Minibinder variants against a DksA/TraR zinc finger protein

The target was a zinc finger DksA/TraR C4-type domain-containing protein from Microbacteriaceae.

Target sequence: MTGIAERATTTTSLTARQLTALRVHLVSDRERTDGVITQLIGEMDAFVSARRDTSTDDEHDPEGPTLAFERSQSEAMLSQARQHLRDIDGALLRMDEGRYGRCTSCTGEIALGRLQARPQSPLCISCAGRLR

The starting design, a 70-residue minibinder: SKEEVQFAIDEVQDNFNRLNIIAEEVDKERIKPFAALLEEIMKDFSGEDKKIVRDFFEEQKEKYIKKMNQ

Predicted starting complex, target first:
Amino acid sequence: MTGIAERATTTTSLTARQLTALRVHLVSDRERTDGVITQLIGEMDAFVSARRDTSTDDEHDPEGPTLAFERSQSEAMLSQARQHLRDIDGALLRMDEGRYGRCTSCTGEIALGRLQARPQSPLCISCAGRLR
Amino acid sequence: SKEEVQFAIDEVQDNFNRLNIIAEEVDKERIKPFAALLEEIMKDFSGEDKKIVRDFFEEQKEKYIKKMNQ
């Protein structure tokens, strides 16, 4: 660990205290996201295994398609959670490599306010706007 | 600047989509920094454009709070 302090001071405007706070935030978000993914997989497995049919909601046939809609929503949520987890892991890796705080597209600094709101973001506001 | 307004709208939507994934209760500590970021994004917007984005932000915030209270 002797080289970390030396590299952390070279090229970023982020302080060691700021990096530590952002890392804590990312680790907490990672734990929550991992838990959500595990829960969604478990719920989808229970649905797919054609378990006891409770069908009470199906008899009412509420506002949308029944089983197809519920499965589609769960898959979308799972996809979004998995992408969020990848973003978090990428940010943690960039911290370990001393690259955190720089846009992965243009290499410019990512504003502190953006990192405080979205610590997982790999892109500055300008590059994020271009991808849309 | 219509593209800039649309970018701000998309950022609001994306913020609340992510909160819906990770929050088990209303997370005021994530909403406050985003509100500050949004004001910085809109720094040079006209008053009319700021109102459009702020109204959308408040609408999405109300939907998020209502959903989490279900």
């Amino acid at each position: 660990m002797t080289g970390i302090a030396e590299r952390a001071t070279t090229t970023t405007s982020l302080t060691a205290r700021q990096l530590t706070a952002l890392r804590v935030h990312l680790v907490s978000d990672r734990e929550r996201t991992d838990g959500v993914i595990t829960q969604l997989i478990g719920e989808m497995d229970a649905f797919v295994s054609a378990r006891r049919d409770t069908s009470t909601d199906d008899e009412h046939d509420p506002e949308g398609p029944t089983l197809a809609f519920e499965r589609s929503q769960s898959e979308a949520m799972l996809s979004q959670a998995r992408q969020h987890l990848r973003d978090i892991d990428g940010a943690l890796l960039r911290m370990d490599e001393g690259r955190y705080g720089r846009c992965t597209s243009c290499t410019g600094e990512i504003a502190l306010g953006r990192l405080q709101a979205r610590p997982q973001s790999p892109l500055c506001i300008s590059c994020a706007g271009r991808l849309r | 600047s219509k593209e800039e307004v649309q970018f701000a709208i998309d950022e609001v939507q994306d913020n609340f989509n992510r909160l819906n994934i990770i929050a088990e209760e209303v997370d005021k500590e994530r909403i406050k920094p985003f509100a500050a970021l949004l004001e910085e994004i809109m720094k040079d917007f006209s008053g009319e454009d700021k109102k459009i984005v702020r109204d959308f932000f408040e609408e999405q915030k109300e939907k998020y709070i209502k959903k989490m209270n279900q």

The site on the target comprised helical residues from His25 to Val36 and from Met77 to His84, along with a stretch of helix and loop between Arg114 and Arg132. All structures and binding changes described here were predicted by computation rather than observed. Each trial made replacements in the incumbent, the best design up to that point, and only improvements were kept.

Trial 1 made R30P in the binder's second helix. The starting design could not be placed reliably on the target, so Arg30 had no assignable partners. The predicted effect was negative. The variant's placement was also uncertain, leaving no contacts to explain the result, although proline commonly disrupts helices.

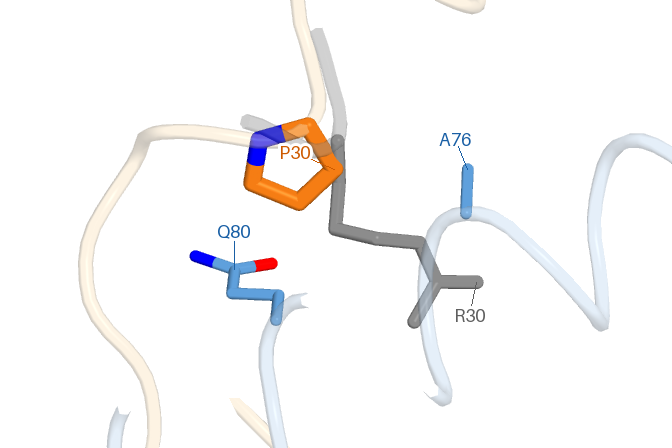
R30P near target Ala76 and Gln80, with the old binder laid onto the new pose, the old side chain gray, the new one orange and target residues blue. Dashes in these pictures mark polar contacts in a single prediction; some don't hold up in repeat predictions, and the text doesn't count them.

Trial 2 made F34Y in the same helix, where Phe34 likewise had no assignable partners. This replacement was expected to help greatly, and the variant became the incumbent. The binder now took a defined position, with Tyr34 resting against target Ala117. The added hydroxyl may suit a partly exposed location while preserving the ring's packing.

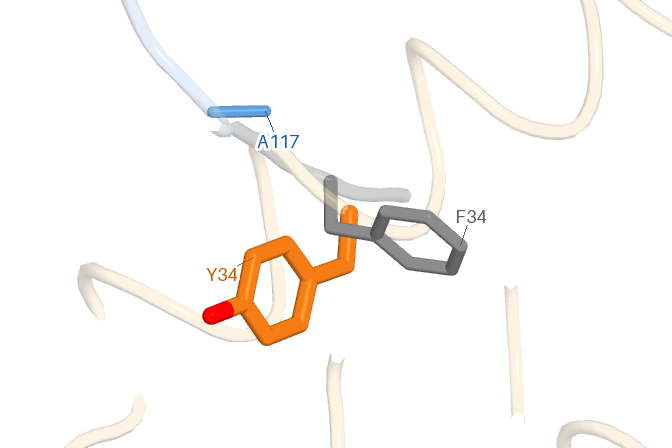
F34Y beside target Ala117.

Trial 3 combined D14Y and I21N in the first helix. Binder Asp14 had formed a salt bridge with target Arg118, and Ile21 had nestled against target Val36, Gln80 and Ala81. The variant was expected to be a much weaker binder and had no dependable placement. Losing either the charge pair or the nonpolar packing could have been responsible.

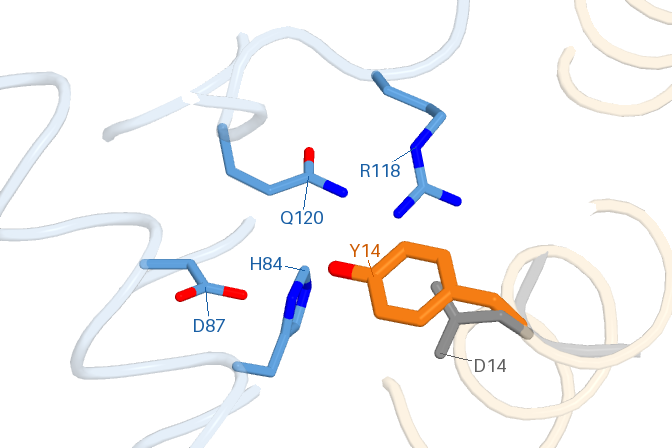
D14Y laid onto the earlier design's pose, with target His84, Asp87, Arg118 and Gln120.

Trial 4 tested D10N at a first-helix aspartate that lay against target Arg132 and formed a salt bridge with it. The predicted effect was strongly negative. Asn10 only grazed that arginine. Since the two side chains are nearly the same size, the missing charge was the likely cause.

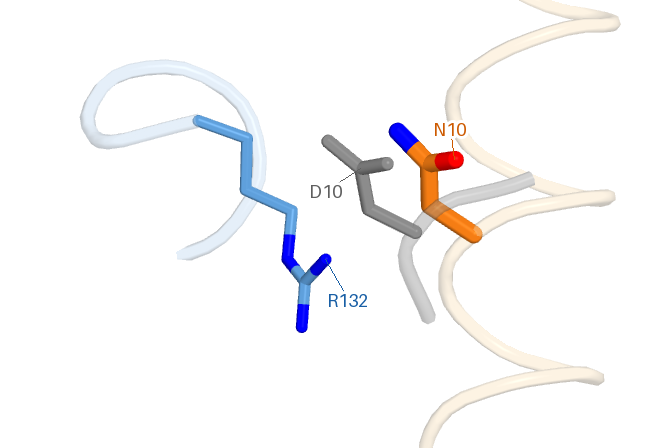
D10N beside target Arg132.

In trial 5, L37F replaced a second-helix leucine seated among target Arg114, Ala117, Arg118 and Ile125. It was expected to hurt badly. The binder no longer had a clear position, perhaps because a rigid, larger ring could not fit the space that leucine filled.

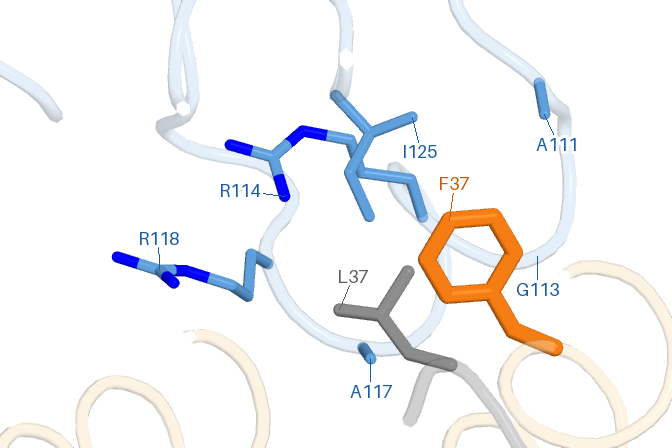
L37F among target Arg114, Ala117, Arg118 and Ile125.

Trial 6 made I22R near the end of the first helix, where isoleucine had contacted target Asp29, Arg32 and Thr33. A weaker binder was expected. Arg22 made only glancing contact with target Arg32, Val36 and Gln39, and the salt bridges from binder Arg18 to target Asp87 and binder Arg30 to target Asp29 disappeared. A long, positive side chain probably sat poorly beside target Arg32.

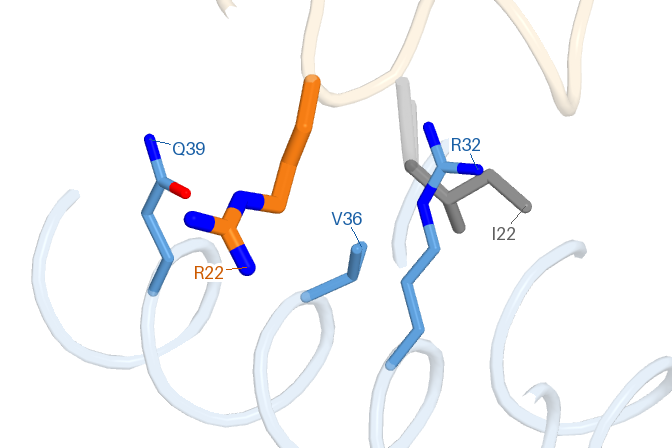
I22R with target Arg32, Val36 and Gln39, the old binder laid onto the new pose.

Trial 7 paired N15S with I22L. Binder Asn15, midway along the first helix, had hydrogen-bonded to target Arg118, while Ile22 had touched target Asp29, Arg32 and Thr33. Together the replacements were expected to hurt considerably. Ser15 kept the hydrogen bond, and binder Glu11 gained a backbone hydrogen bond to the same arginine, but Leu22 retained only target Arg32. Leucine's different branching may have fitted less well, though its effect could not be separated from serine's.

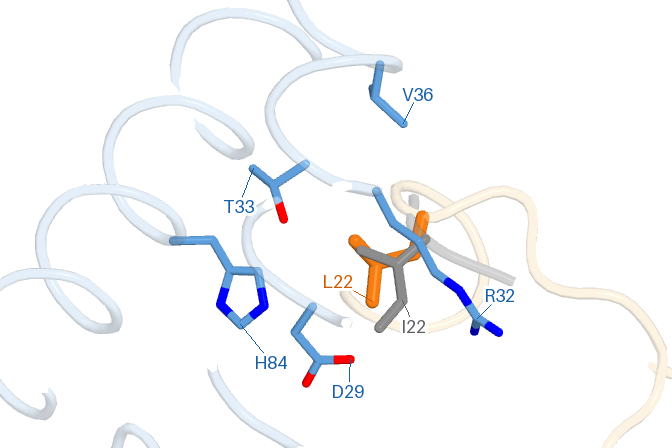
I22L with target Asp29, Arg32, Thr33, Val36 and His84.

Trial 8 introduced F7E early in the first helix, where the ring had covered target Ala128, Gly129 and Arg132. The predicted effect was large and negative, and no reliable complex emerged. Alanine and glycine offer a shallow surface that probably suits a flat ring better than a carboxylate, even with an arginine nearby.

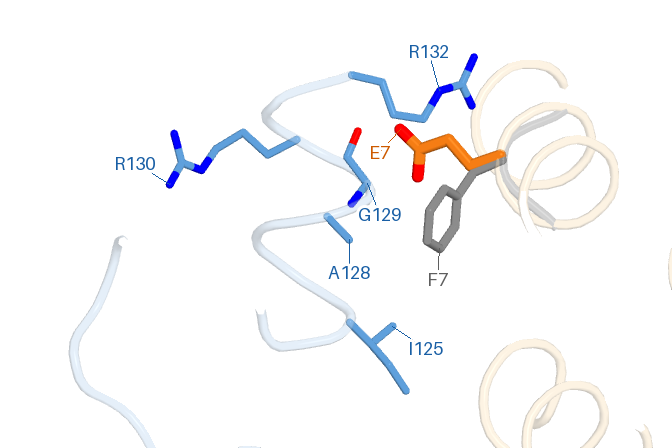
F7E laid onto the earlier design's pose, with target Ile125, Ala128, Gly129 and Arg132.

Trial 9 joined I22R to I41Y. Binder Ile22 had lain against target Asp29, Arg32 and Thr33, and Ile41, in the second helix, against target Ile125. This variant was expected to be a far weaker binder. Its position was unresolved. I22R alone had been less damaging, which suggested that the bulky tyrosine added a penalty.

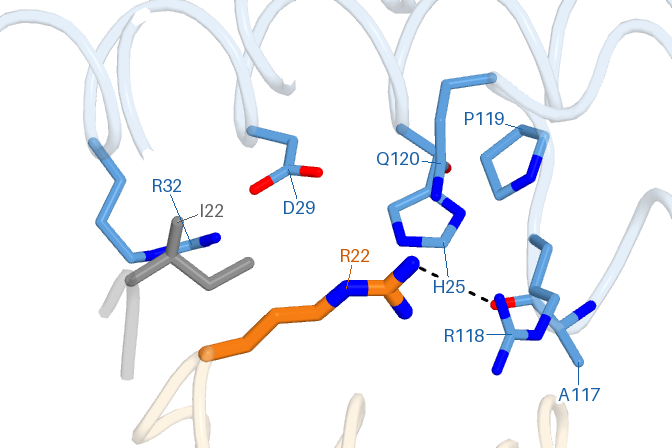
I22R with target residues including His25, Asp29 and Arg32.

In trial 10, E11D shortened a first-helix glutamate that had formed salt bridges with target Arg114 and Arg118. The replacement was expected to hurt substantially. Asp11 paired only with Arg118, binder Asp14 switched from target Arg118 to Arg132, and binder Arg18 lost its polar links to target His84 and Asp87. The position apparently needed glutamate's reach as well as its charge.

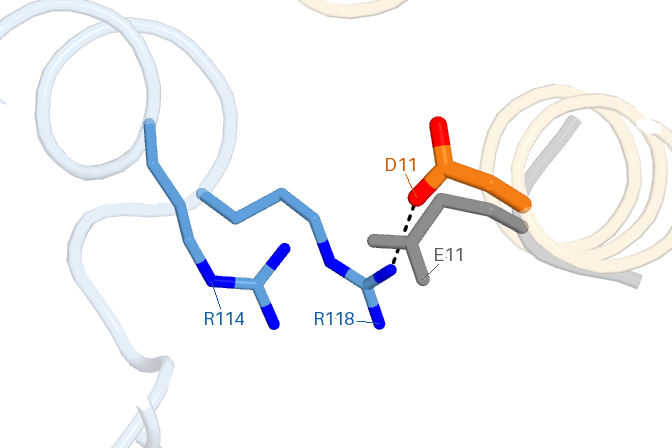
E11D with target Arg114 and Arg118.

Trial 11 made Y34V at the tyrosine resting on target Ala117. The predicted effect was sharply negative. Val34 scarcely reached the alanine, binder Leu37 lost its packing against target Arg118 and Ile125, and binder Asn15 lost its hydrogen bond. Some new packing appeared elsewhere, but valine seemed too short to keep the second helix seated as tyrosine had.

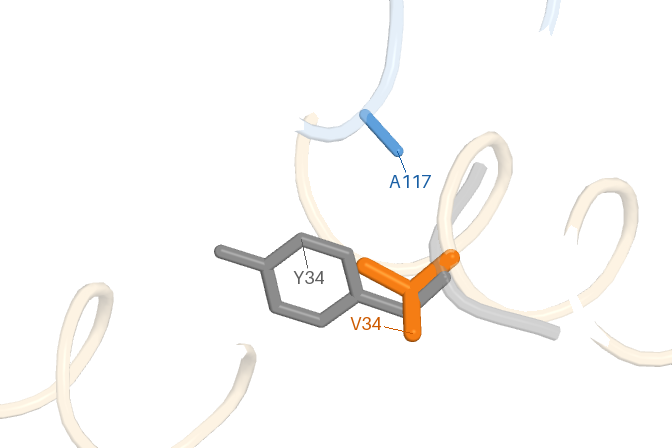
Y34V beside target Ala117.

Trial 12 tested D14Y alone, replacing the aspartate paired with target Arg118. A much weaker binder was expected. Tyr14 leaned on that arginine and hydrogen-bonded to target His84, while binder Asn15 lost its hydrogen bond and binder Arg18 traded target Asp87 for Asp29 and Thr33. The new contacts apparently could not make up for the disturbed charge network.

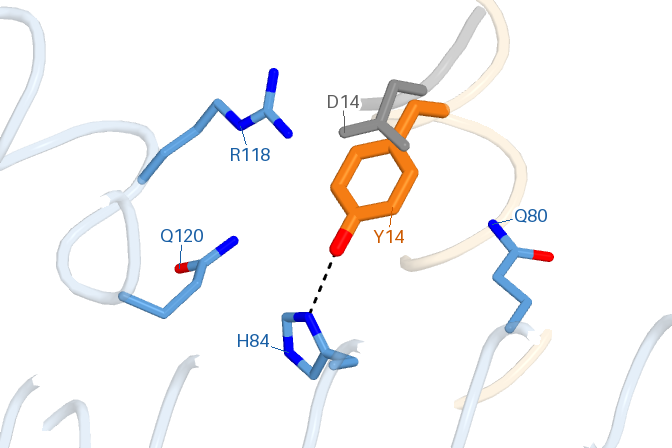
D14Y with target Gln80, His84, Arg118 and Gln120.

Trial 13 combined F7E and E24D. Binder Phe7 had covered target Ala128, Gly129 and Arg132, whereas Glu24, in a binder loop, had no consistent partner. The pair was expected to hurt severely. As with F7E alone, the binder could not be positioned with confidence, so losing the ring was probably explanation enough.

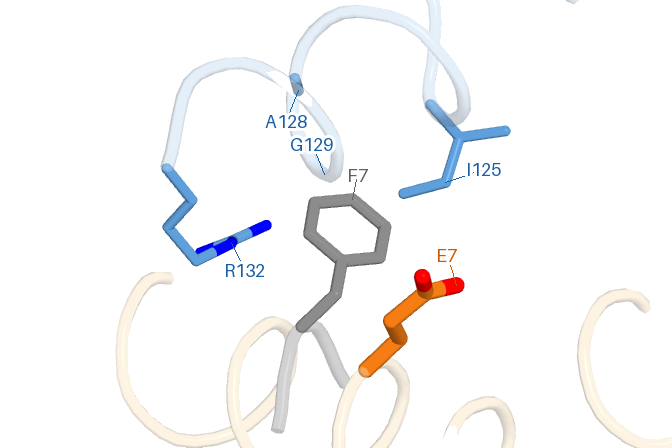
F7E with target Ile125, Ala128, Gly129 and Arg132.

Trial 14 made I22V at the isoleucine touching target Asp29, Arg32 and Thr33. The predicted effect was strongly positive, and I22V joined F34Y in the incumbent. Val22 stayed against Asp29 and Arg32 and added a backbone hydrogen bond to the latter, while binder Ile21 picked up target Thr33. Valine keeps isoleucine's branching near the backbone with one carbon fewer, which may have let the helix settle closer than arginine or leucine allowed.

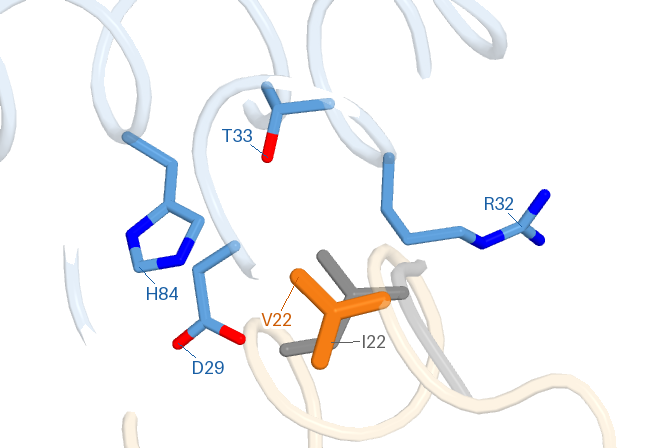
I22V with target Asp29, Arg32, Thr33 and His84.

Trial 15 paired R18I in the first helix with P33L in the second. Binder Arg18 had contacted target His84 and Gln120, with a hydrogen bond to His84 and a salt bridge to Asp87, and lay near the like-charged target Arg118. Pro33 had touched target Ala117. The variant was expected to be a stronger binder, and both replacements were carried forward. Ile18 lay against target His84, Leu33 covered target Gln116 and Ala117, and binder Ile21 reached target Met77. Reduced repulsion, broader packing or a more regular helix could each have contributed, but neither replacement was tested alone.

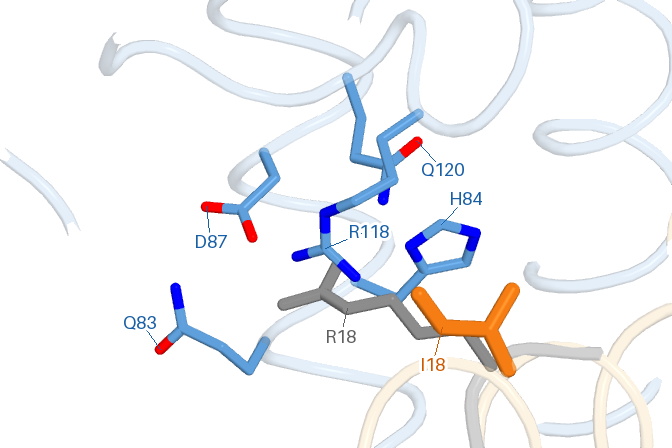
R18I with target His84, Asp87, Arg118 and Gln120.

Trial 16 made E11Y and I41L. Binder Glu11 had bridged target Arg114 and Arg118, and Ile41 had met target Ile125. The predicted effect was heavily negative, with no trustworthy placement. Given the sensitivity to E11D, the lost salt bridges were the likelier cause, though leucine may have contributed.

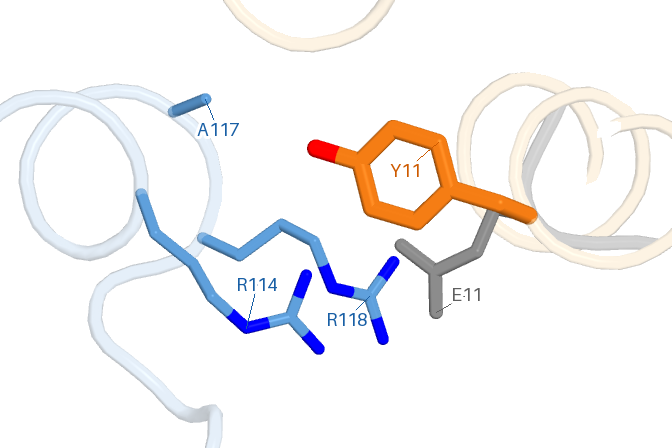
E11Y laid onto the earlier design's pose, with target Arg114, Ala117 and Arg118.

In trial 17, F7K and Y34F altered the ring over target Ala128, Gly129 and Arg132 and the ring on target Ala117, respectively. They were expected to hurt greatly. The binder adopted a different pose, in which Lys7 had no lasting partner and Phe34 merely brushed target Gln73. Both positions had been sensitive on their own, so both replacements plausibly mattered.

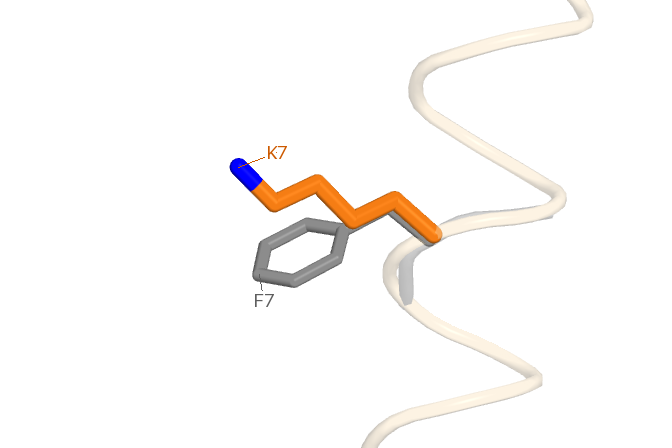
F7K with the old binder laid onto the new pose and no target residue near enough to draw.

Trial 18 combined F7H and I41L, at the binder residues contacting the target's Ala128, Gly129 and Arg132 patch and its Ile125, respectively. The variant was expected to be a weaker binder. His7 touched target Ile125 and Gly129 and hydrogen-bonded to the Ile125 backbone, while Leu41 kept the contact with Ile125. Farther away, binder Ile21 exchanged target Val36 and Met77 for His84, and binder Val22 lost its packing against target Arg32. The first helix may have shifted, though neither replacement could be singled out.

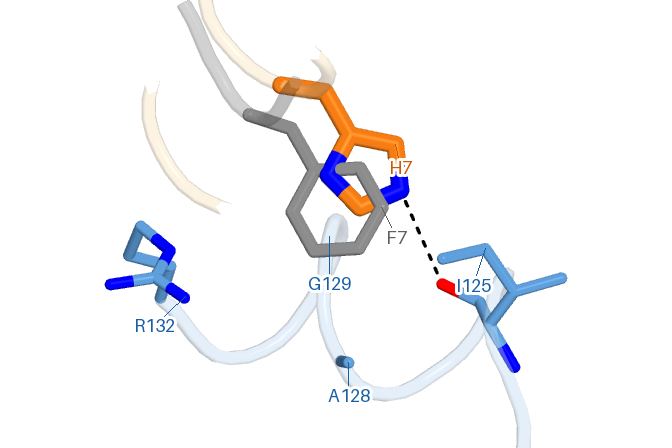
F7H with target Ile125, Ala128, Gly129 and Arg132.

The best design overall came from trial 15 and carried R18I, I22V, P33L and F34Y. It had a confidently modelled interface and was expected to be a far stronger binder than the start.

Final sequence: SKEEVQFAIDEVQDNFNILNIVAEEVDKERIKLYAALLEEIMKDFSGEDKKIVRDFFEEQKEKYIKKMNQ

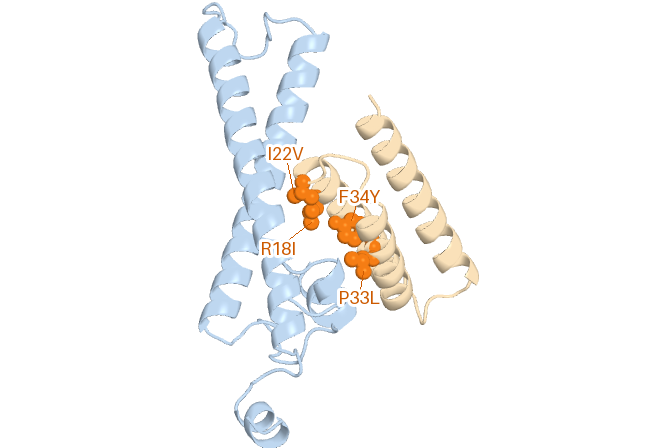
The whole final complex, with the target pale blue, the binder pale orange and side chains that differ from the start as orange spheres.

The predictions favored an acidic face on the binder's first helix, with Asp10, the longer Glu11 and Asp14 meeting target Arg114, Arg118 and Arg132. Nonpolar packing flanked this network: binder Phe7 covered target Ala128 and Gly129, binder Ile21 lay between two target helices, and a compact valine was preferred at binder position 22. On the binder's second helix, they favored Tyr34 over target Ala117 and Leu37 in the neighboring hollow. Support for binder Asn15, Ile18, Ile21, Leu33 and Ile41 was less direct, because those positions changed only in paired replacements. The predictions argued against neutralizing the acids, shortening Glu11, putting a charge at position 7, using a longer side chain at 22, giving up tyrosine at 34, or placing an aromatic ring at 37 and possibly 41.